The target is the DUF2007 domain-containing protein from Hirschia baltica.

Target sequence: MIEILRTNDPVKLSYAMTLLTEAGCDPFQADQFTSSIEGSIGAIPRRILVPDDRVDAARLALKVLEENE

Starting nanobody sequence: EVQLVESGGGLVQAGGSLRLFCAASGFTSGALLQAWLRQAPGKRREWVALILSSGAISYADSVKDRFTISRDNAKNTVSLQMNSLKPEDTAIYFCARNYRGMPLLWGQGTQVTVSS

Predicted structure:
């Protein structure tokens, strides 16, 4: 699994998960519950991982996110 | 086996237009992502335009408002309309597609040359 996005913006995170799922990249959201246990919830960025063989497709799909920023 | 074949490349004068096509052969059930990339001599391959199965589209800043990506699902083709071509658009153009359960597929490329 390779990290392709790291953000603390929950709207960007949700949109990226949708784009990557639609593109067939099988994304996995890491650290989803870890930051809620800590006292610094918004300070720890959330990560999206994809399988190694999906990385090229994932980086292309995330170009849509760059256009909508 | 799915193969991607680009066509429509050639030599054109600056300010001219070309339309590229990307066709798939073999088993082609449902592309999830389709894209155009290009590689100029001595440069890294860069993305140009993409379209998702939802219809979401994105362009590189360098081609925005000049290039238009389109798809025809009935013909299983994707095209790139290139208007107002500039010499810096000279490159080999590749199509790419992602299908479920496969690595990203690439075509062999078609040469586009824009003379001043």

All structures and binding effects described here are computational predictions, not measurements.

## Variant 1: N98W

N98, in the binder's CDR3, hydrogen-bonds to the backbone of target A23 and rests against target A57. Replacing it with tryptophan is likely a setback. The variant has no reliably modelled pose, but the indole ring is plausibly too large for the space beside these helical alanines. The starting design remains the incumbent.

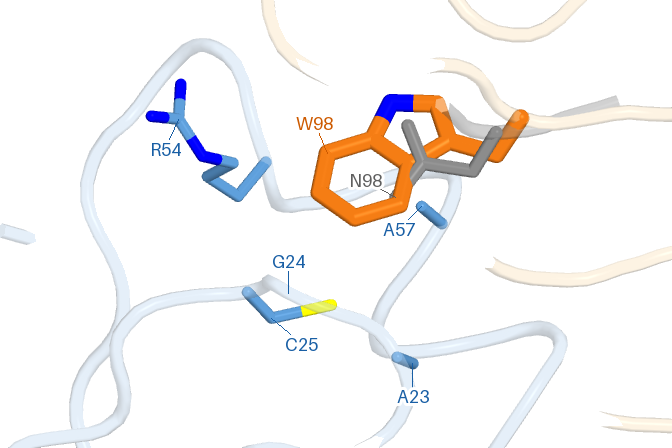
N98W near target A23, R54 and A57, with the old side chain in gray, the new one in orange and target residues in blue. Throughout, dashed lines are the polar contacts of just the one model drawn; the description keeps to bonds found in a majority of the models.

## Variant 2: L32R/L50I/L104Y

Binder L32 (CDR1) contacts target A23, L50 (CDR2) contacts target L60 and K63, and L104 (CDR3) covers target D56, A57 and L60. The three mutations are expected to leave binding about as it is, and are not kept.

The pose shifts. R32 hydrogen-bonds to the target backbone at T21, Y104 does so at A23 and G24, and I50 meets target L60 and A61. Binder L33 loses those last two partners, so gains and losses may cancel.

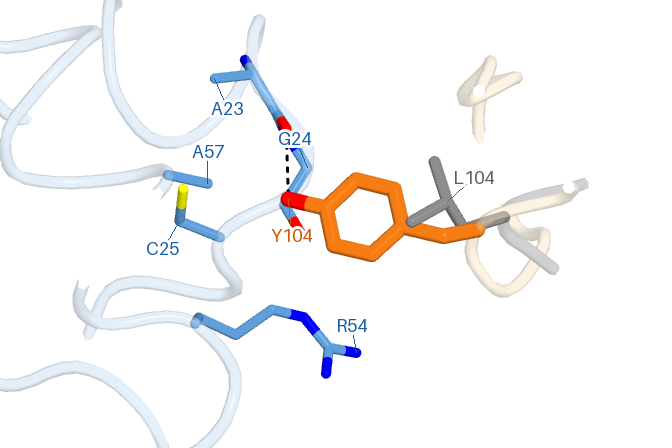
L104Y near target A23, G24 and R54, with the old binder laid onto the new pose.

## Variant 3: S58T

S58 in CDR2 lies against target V64 and hydrogen-bonds to target E67. Judged against the incumbent, S58T confers no appreciable change in predicted binding. Threonine touches both residues without the hydrogen bond, which suggests that the bond is dispensable. The incumbent stands.

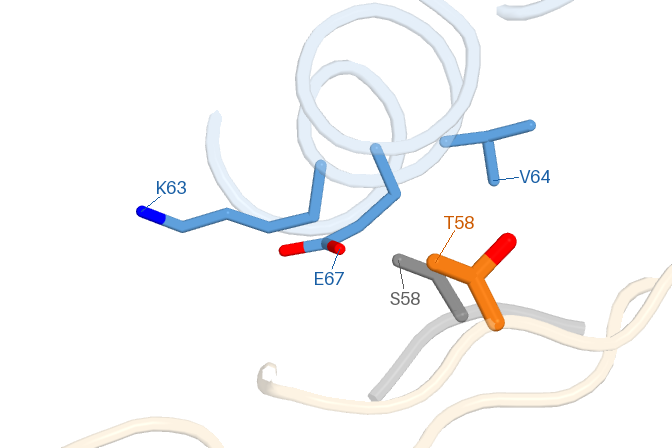
S58T beside target K63, V64 and E67.

## Variant 4: N98F/P103V/L104P

In CDR3, N98 contacts target A23 and A57, P103 grazes target D53 and R54, and L104 covers target D56, A57 and L60. Introducing the three mutations sharply lowers predicted affinity, and they are discarded. No dependable pose emerges. A large ring at 98 may again crowd the interface, and moving the proline may distort the loop, but the effects cannot be separated.

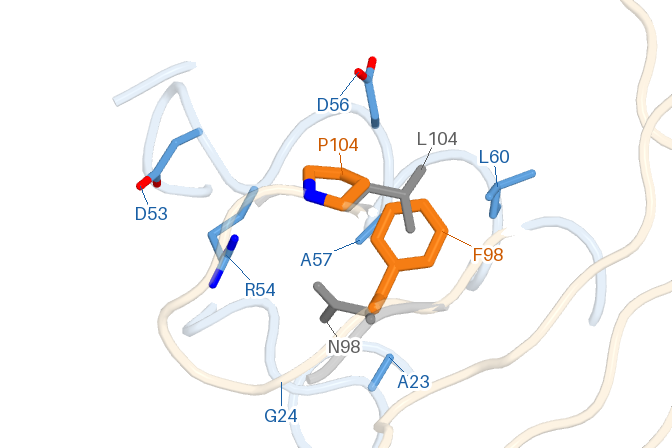
N98F and L104P laid onto the earlier design's pose, near target A23, D56, A57 and L60.

## Variant 5: L33I

L33 in CDR1 sits on a nonpolar patch formed by target A23, L60 and A61. The prediction is that L33I leaves binding essentially unchanged, and it is not adopted.

Isoleucine keeps these contacts and adds target A57, so the patch appears to accept another aliphatic shape. Elsewhere, binder P103 reaches target D53, while binder L52 loses its contact with target E22 and binder S54 loses its hydrogen bonds to it.

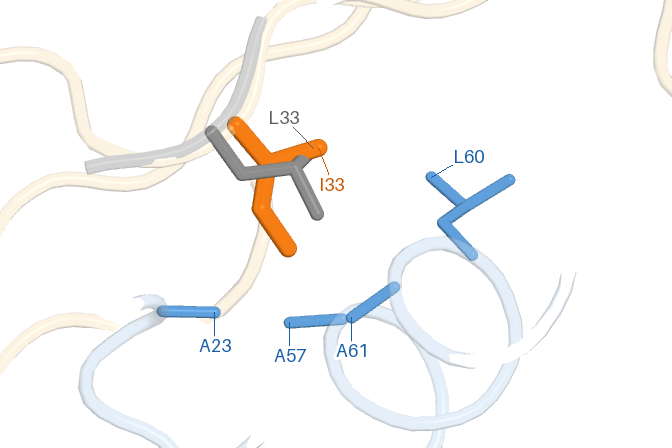
L33I among target A23, A57, L60 and A61.

## Variant 6: L33N/S58A/L104T

Binder L33 and L104 both lean on target L60 and nearby alanines, while binder S58 contacts target V64 and E67. This combination is likely a major setback, and the incumbent stays. The binder cannot be placed with confidence. Exchanging two leucines for smaller, polar residues probably strips hydrophobic cover from the target helix, and the effect of S58A itself is unresolved here.

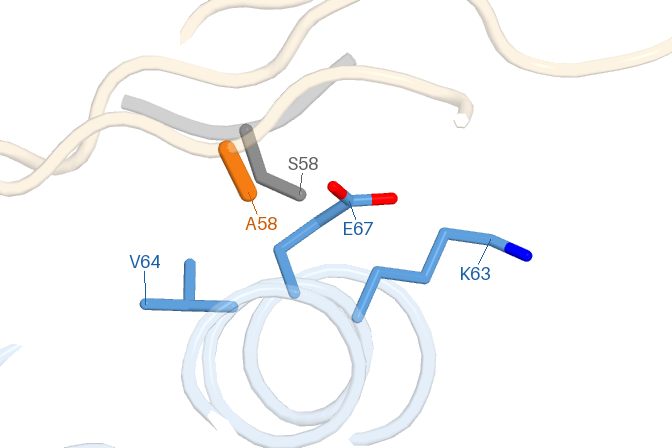
S58A near target K63, V64 and E67.

## Variant 7: L50R/S53E/P103Y

In CDR2, L50 rests on target L60 and K63, and S53 skims target E22. In CDR3, P103 lightly touches target D53 and R54. The mutations are expected to weaken binding greatly and are dropped. With no trustworthy pose, charge repulsion is only a possibility: the arginine would lie near target K63 and the glutamate near target E22.

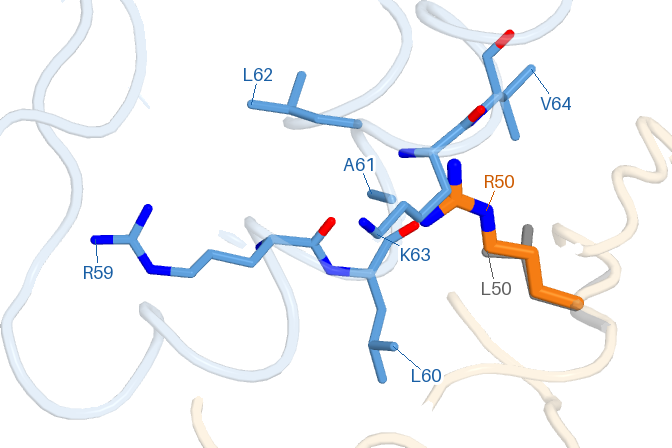
L50R laid onto the earlier design's pose, facing target L60, K63 and V64.

## Variant 8: L52Q/S58L/P103R

L52 in CDR2 spans target E22 and V64, S58 contacts target V64 and E67, and P103 lies at the fringe of target D53 and R54. Relative to the incumbent, the variant shows much diminished predicted binding and is not retained. Its pose is uncertain. Glutamine may give up useful nonpolar contact, leucine may crowd target V64, and arginine may be repelled by target R54.

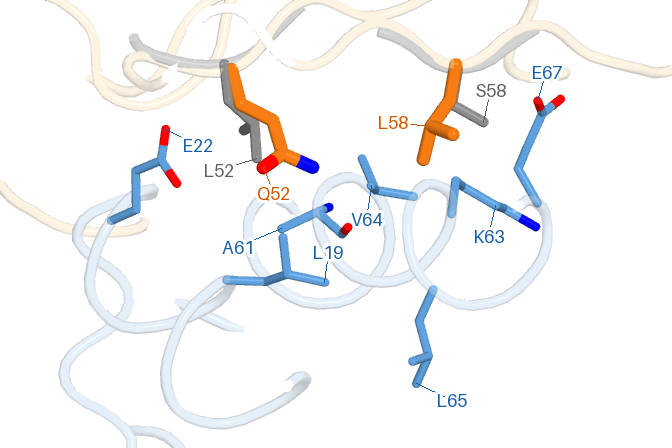
L52Q and S58L laid onto the earlier design's pose, near target E22, V64 and E67.

## Variant 9: L33K/S54F/A56S

Binder L33 occupies the nonpolar patch. In CDR2, S54 hydrogen-bonds to target E22 through both backbone and side chain, and A56 has no persistent contact. Introducing these mutations lowers computed affinity substantially, so the incumbent is unchanged. No convincing pose is found. Burying a charged lysine in the patch is a plausible cause, although the ring at 54 could also contribute.

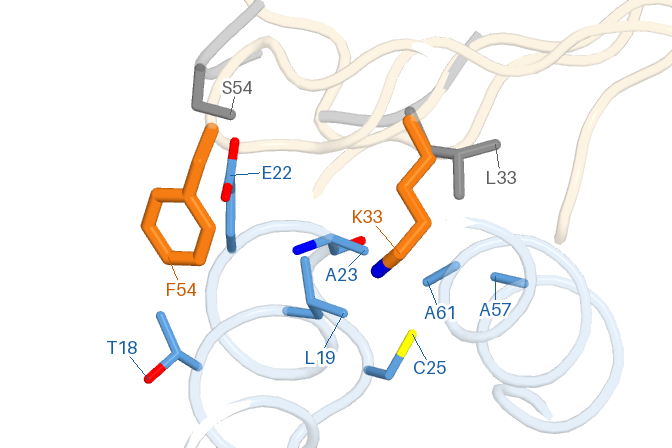
L33K and S54F laid onto the earlier design's pose, near target E22, A23, A57 and A61.

## Variant 10: A35M

A35 in CDR1 makes only marginal contact with target L60. The prediction is that A35M weakens binding, and alanine is kept. The modelled placement is unreliable, but the result suggests that a light contact need not mean there is room for a long side chain.

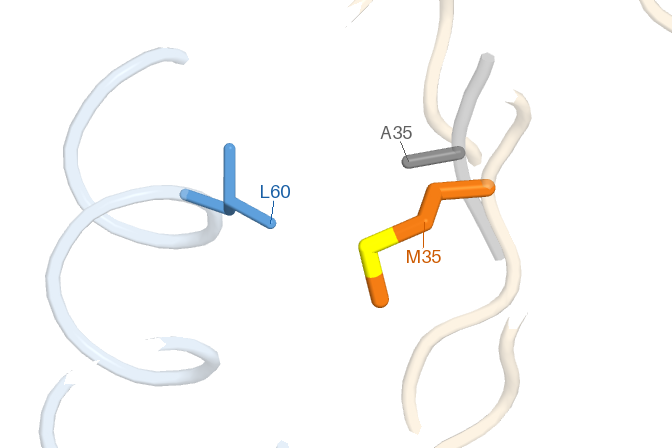
A35M beside target L60.

## Variant 11: A56T

A56 in CDR2 has no stable partner on the target. A56T is likely an improvement, and the variant becomes the incumbent.

Threonine reaches target V64, and its extra bulk against this nonpolar side chain may account for the gain. Binder framework residue L37 also meets target L60. These additions apparently outweigh the loosening of binder L50 from target L60 and K63 and the loss of a hydrogen bond from the binder's M102 backbone to target R54.

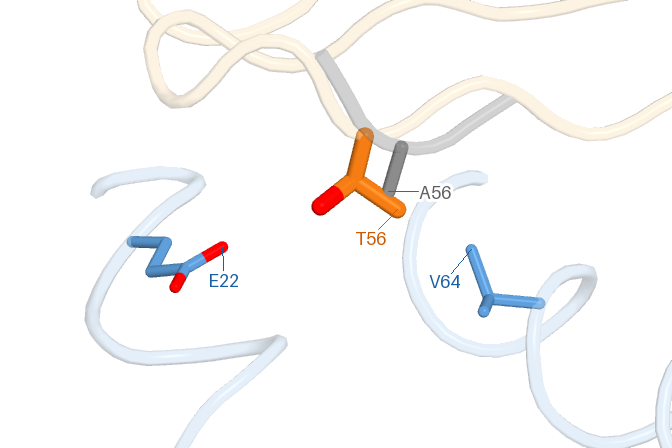
A56T near target E22 and V64.

## Variant 12: S58A

In the new incumbent, binder S58 still touches target V64 and hydrogen-bonds to target E67. S58A alone is expected to improve binding and is carried forward.

Alanine contacts both residues without the hydrogen bond. A small nonpolar group may suit the surface of target V64 better than serine or threonine, whose hydroxyls are costly to strip of water. The decline in variant 6 therefore probably came from its other mutations.

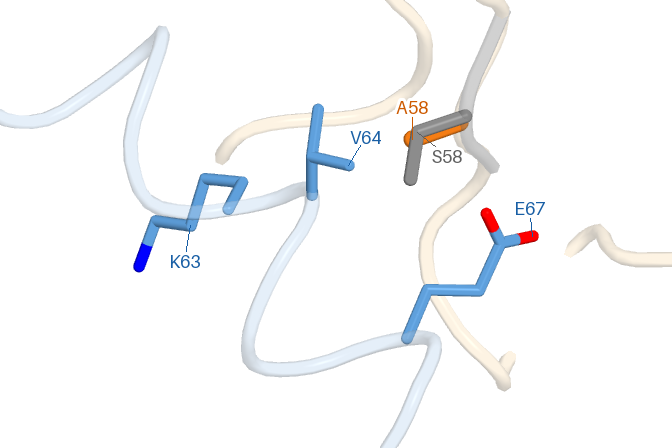
S58A alongside target K63, V64 and E67.

## Variant 13: A35G/S54N/Y59F

Binder A35 grazes target L60, S54 hydrogen-bonds to target E22, and the backbone of Y59 (CDR2) bonds to target E67. Judged against the incumbent, the mutations confer far weaker predicted binding and are rejected.

G35 has no steady contact, N54 bonds to target E22 without the backbone interaction, and F59 only brushes target E67. Binder L52 trades target E22 for L19 and V64, and binder L50 also reaches that valine. These changes do not clearly explain so large a decline, though glycine might destabilize the binder's strand.

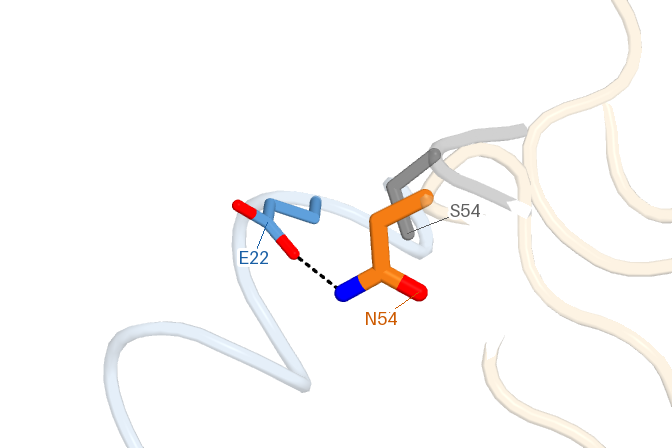
S54N next to target E22.

## Variant 14: Y59G

Binder Y59 engages target E67 through a backbone hydrogen bond. Introducing Y59G keeps predicted affinity about the same, and the incumbent is retained. Glycine scarcely contacts target E67, so neither the ring nor the bond seems essential. This points toward A35G, S54N or the combination of mutations as the difficulty in variant 13.

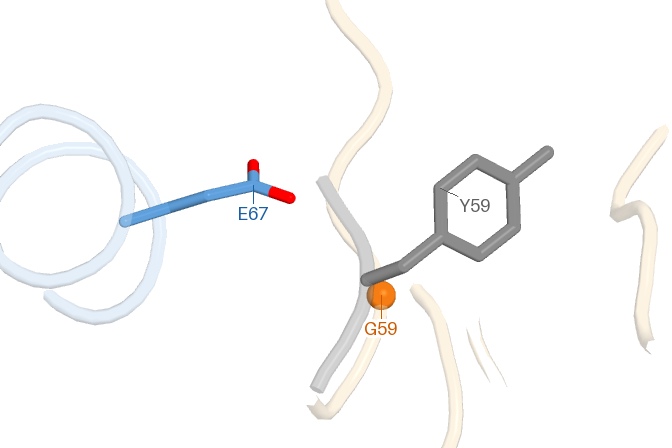
Y59G next to target E67.

## Variant 15: L33F/S53H/S54Y

Binder L33 contacts target A23, L60 and A61, while S53 skims target E22 and S54 hydrogen-bonds to it. The prediction is that the three aromatic replacements weaken binding severely, and none is kept.

F33 gains target A57 but loses A61, H53 has no lasting contact, and Y54 lies on target E22 without hydrogen bonds. Binder Y59 also loses its bond to target E67. The rings may be too bulky for a close fit, but no single one can be blamed.

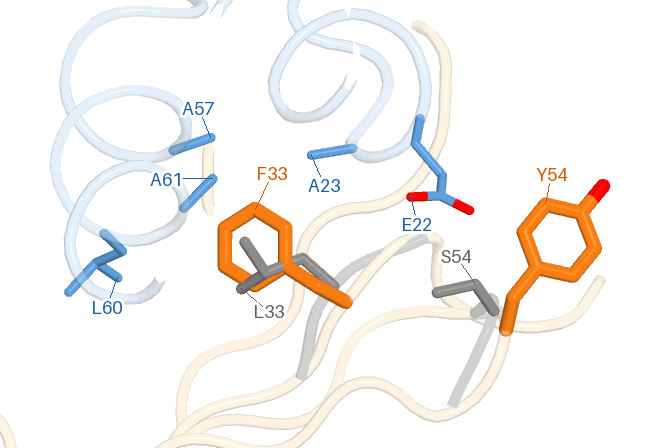
L33F and S54Y with target E22, A23, A57, L60 and A61.

## Variant 16: L33Y/L50N/I57F

Binder L33 sits on the nonpolar patch. In CDR2, L50 now only brushes target L60, K63 and V64, and I57 grazes target E67. The triple mutation is likely a large setback and is set aside. No pose is well defined. Tyrosine would bring both bulk and polarity to the patch, and asparagine would put an amide beside the same hydrophobic helix face, so either could be responsible.

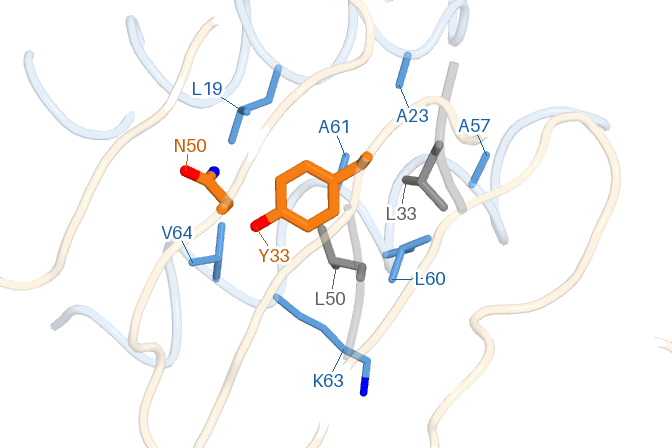
L33Y and L50N near target A23, L60, A61 and V64.

## Variant 17: L33M/L52F/N98A

Binder L33 touches target A23, L60 and A61, and L52 rests on target E22. N98 bonds to the backbone of target A23 and contacts target A57. Together the mutations are expected to improve binding, and all three enter the incumbent.

M33 extends its coverage to target A57, F52 spreads across target L19, E22, A61 and V64, and A98 only grazes the former partners of N98. Binder P103 gains target D53, while binder S54 loses its backbone bond to target E22. Broader hydrophobic contact probably outweighs the lost hydrogen bonds, although the credit cannot be divided.

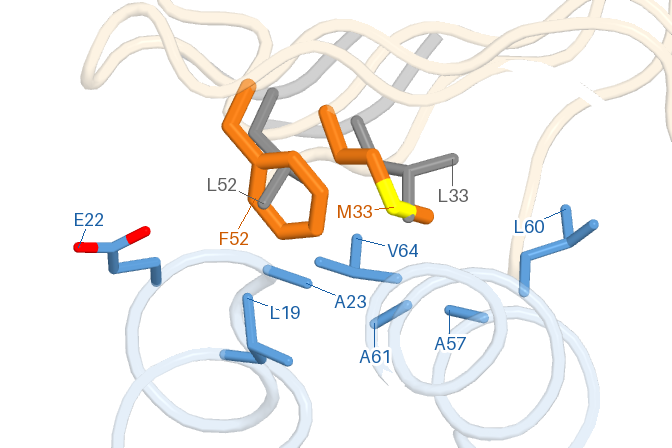
L33M and L52F among target L19, E22, A23, A57, L60, A61 and V64.

## Variant 18: M33V/S53R/L104I

Binder M33 covers target A23, A57, L60 and A61, S53 has no stable contact, and L104 lies on target D56, A57 and L60. Judged against the incumbent, the mutations confer improved predicted binding and are adopted.

The pose shifts. V33 keeps target L60 and A61, R53 reaches target A23, and I104 keeps target D56 and L60. Binder L32 moves from target A23 to A57, binder L37 moves from target L60 to K63, and binder A35 settles on target L60 as binder L50 leaves it. The compact, branched residues may let the binder reseat more snugly, but no mutation is isolated.

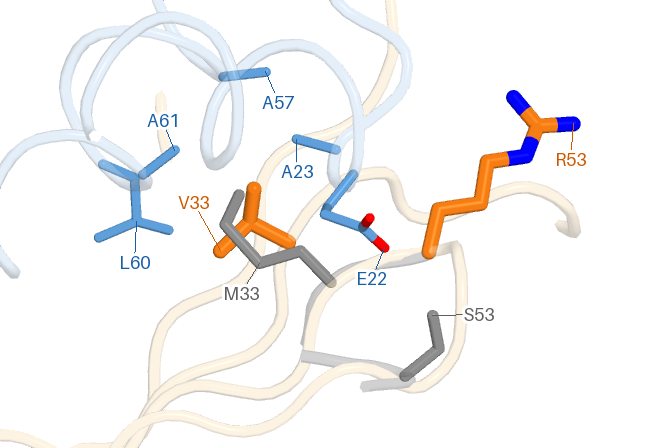
M33V and S53R near target E22, A23, L60 and A61.

## Final design and target preferences

Variant 18 is the best design overall and is predicted to bind far better than the start. It carries L33V/L52F/S53R/A56T/S58A/N98A/L104I.

Final sequence: EVQLVESGGGLVQAGGSLRLFCAASGFTSGALVQAWLRQAPGKRREWVALIFRSGTIAYADSVKDRFTISRDNAKNTVSLQMNSLKPEDTAIYFCARAYRGMPILWGQGTQVTVSS

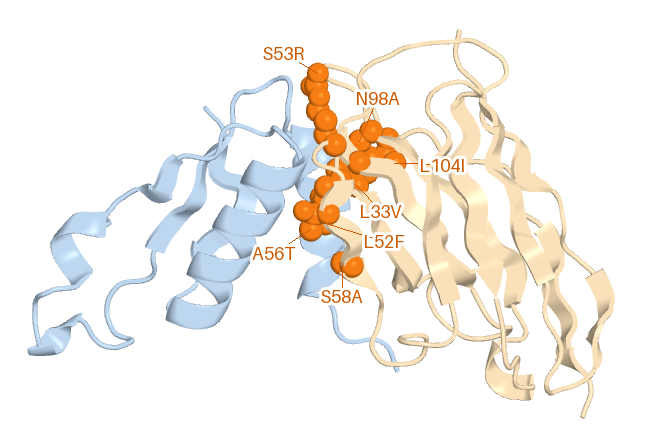
The final complex, with the target in pale blue, the binder in pale orange and side chains that differ from the start as orange spheres.

The predictions favor a closely fitting nonpolar surface over the target's helical residues L19, A23, A57, L60, A61 and V64. Binder position 33 does best with an aliphatic side chain, 35 and 98 with alanine, and 50 and 104 with hydrophobic residues such as leucine or isoleucine. Position 52 accommodates a phenylalanine that bridges both helices. Threonine at 56 and alanine at 58 have the most direct support, since each improves predicted binding as a single mutation.

Polar contacts surround this core in the final model. Binder S54 and T56 hydrogen-bond to target E22, and binder R100 and G101 engage target D53 through a salt bridge and a backbone bond. The binder's framework residues R44, E46 and W47 hold the target's C-terminal stretch, from K63 to E69. By contrast, the original hydrogen bonds from binder positions 58, 59 and 98 appear expendable.

The predictions disfavor large side chains at binder positions 35 and 98. On weaker evidence from combined mutations, they also disfavor polar, charged or aromatic residues at 33, polar or charged residues at 50 and 52, proline or threonine at 104, and replacement of S54.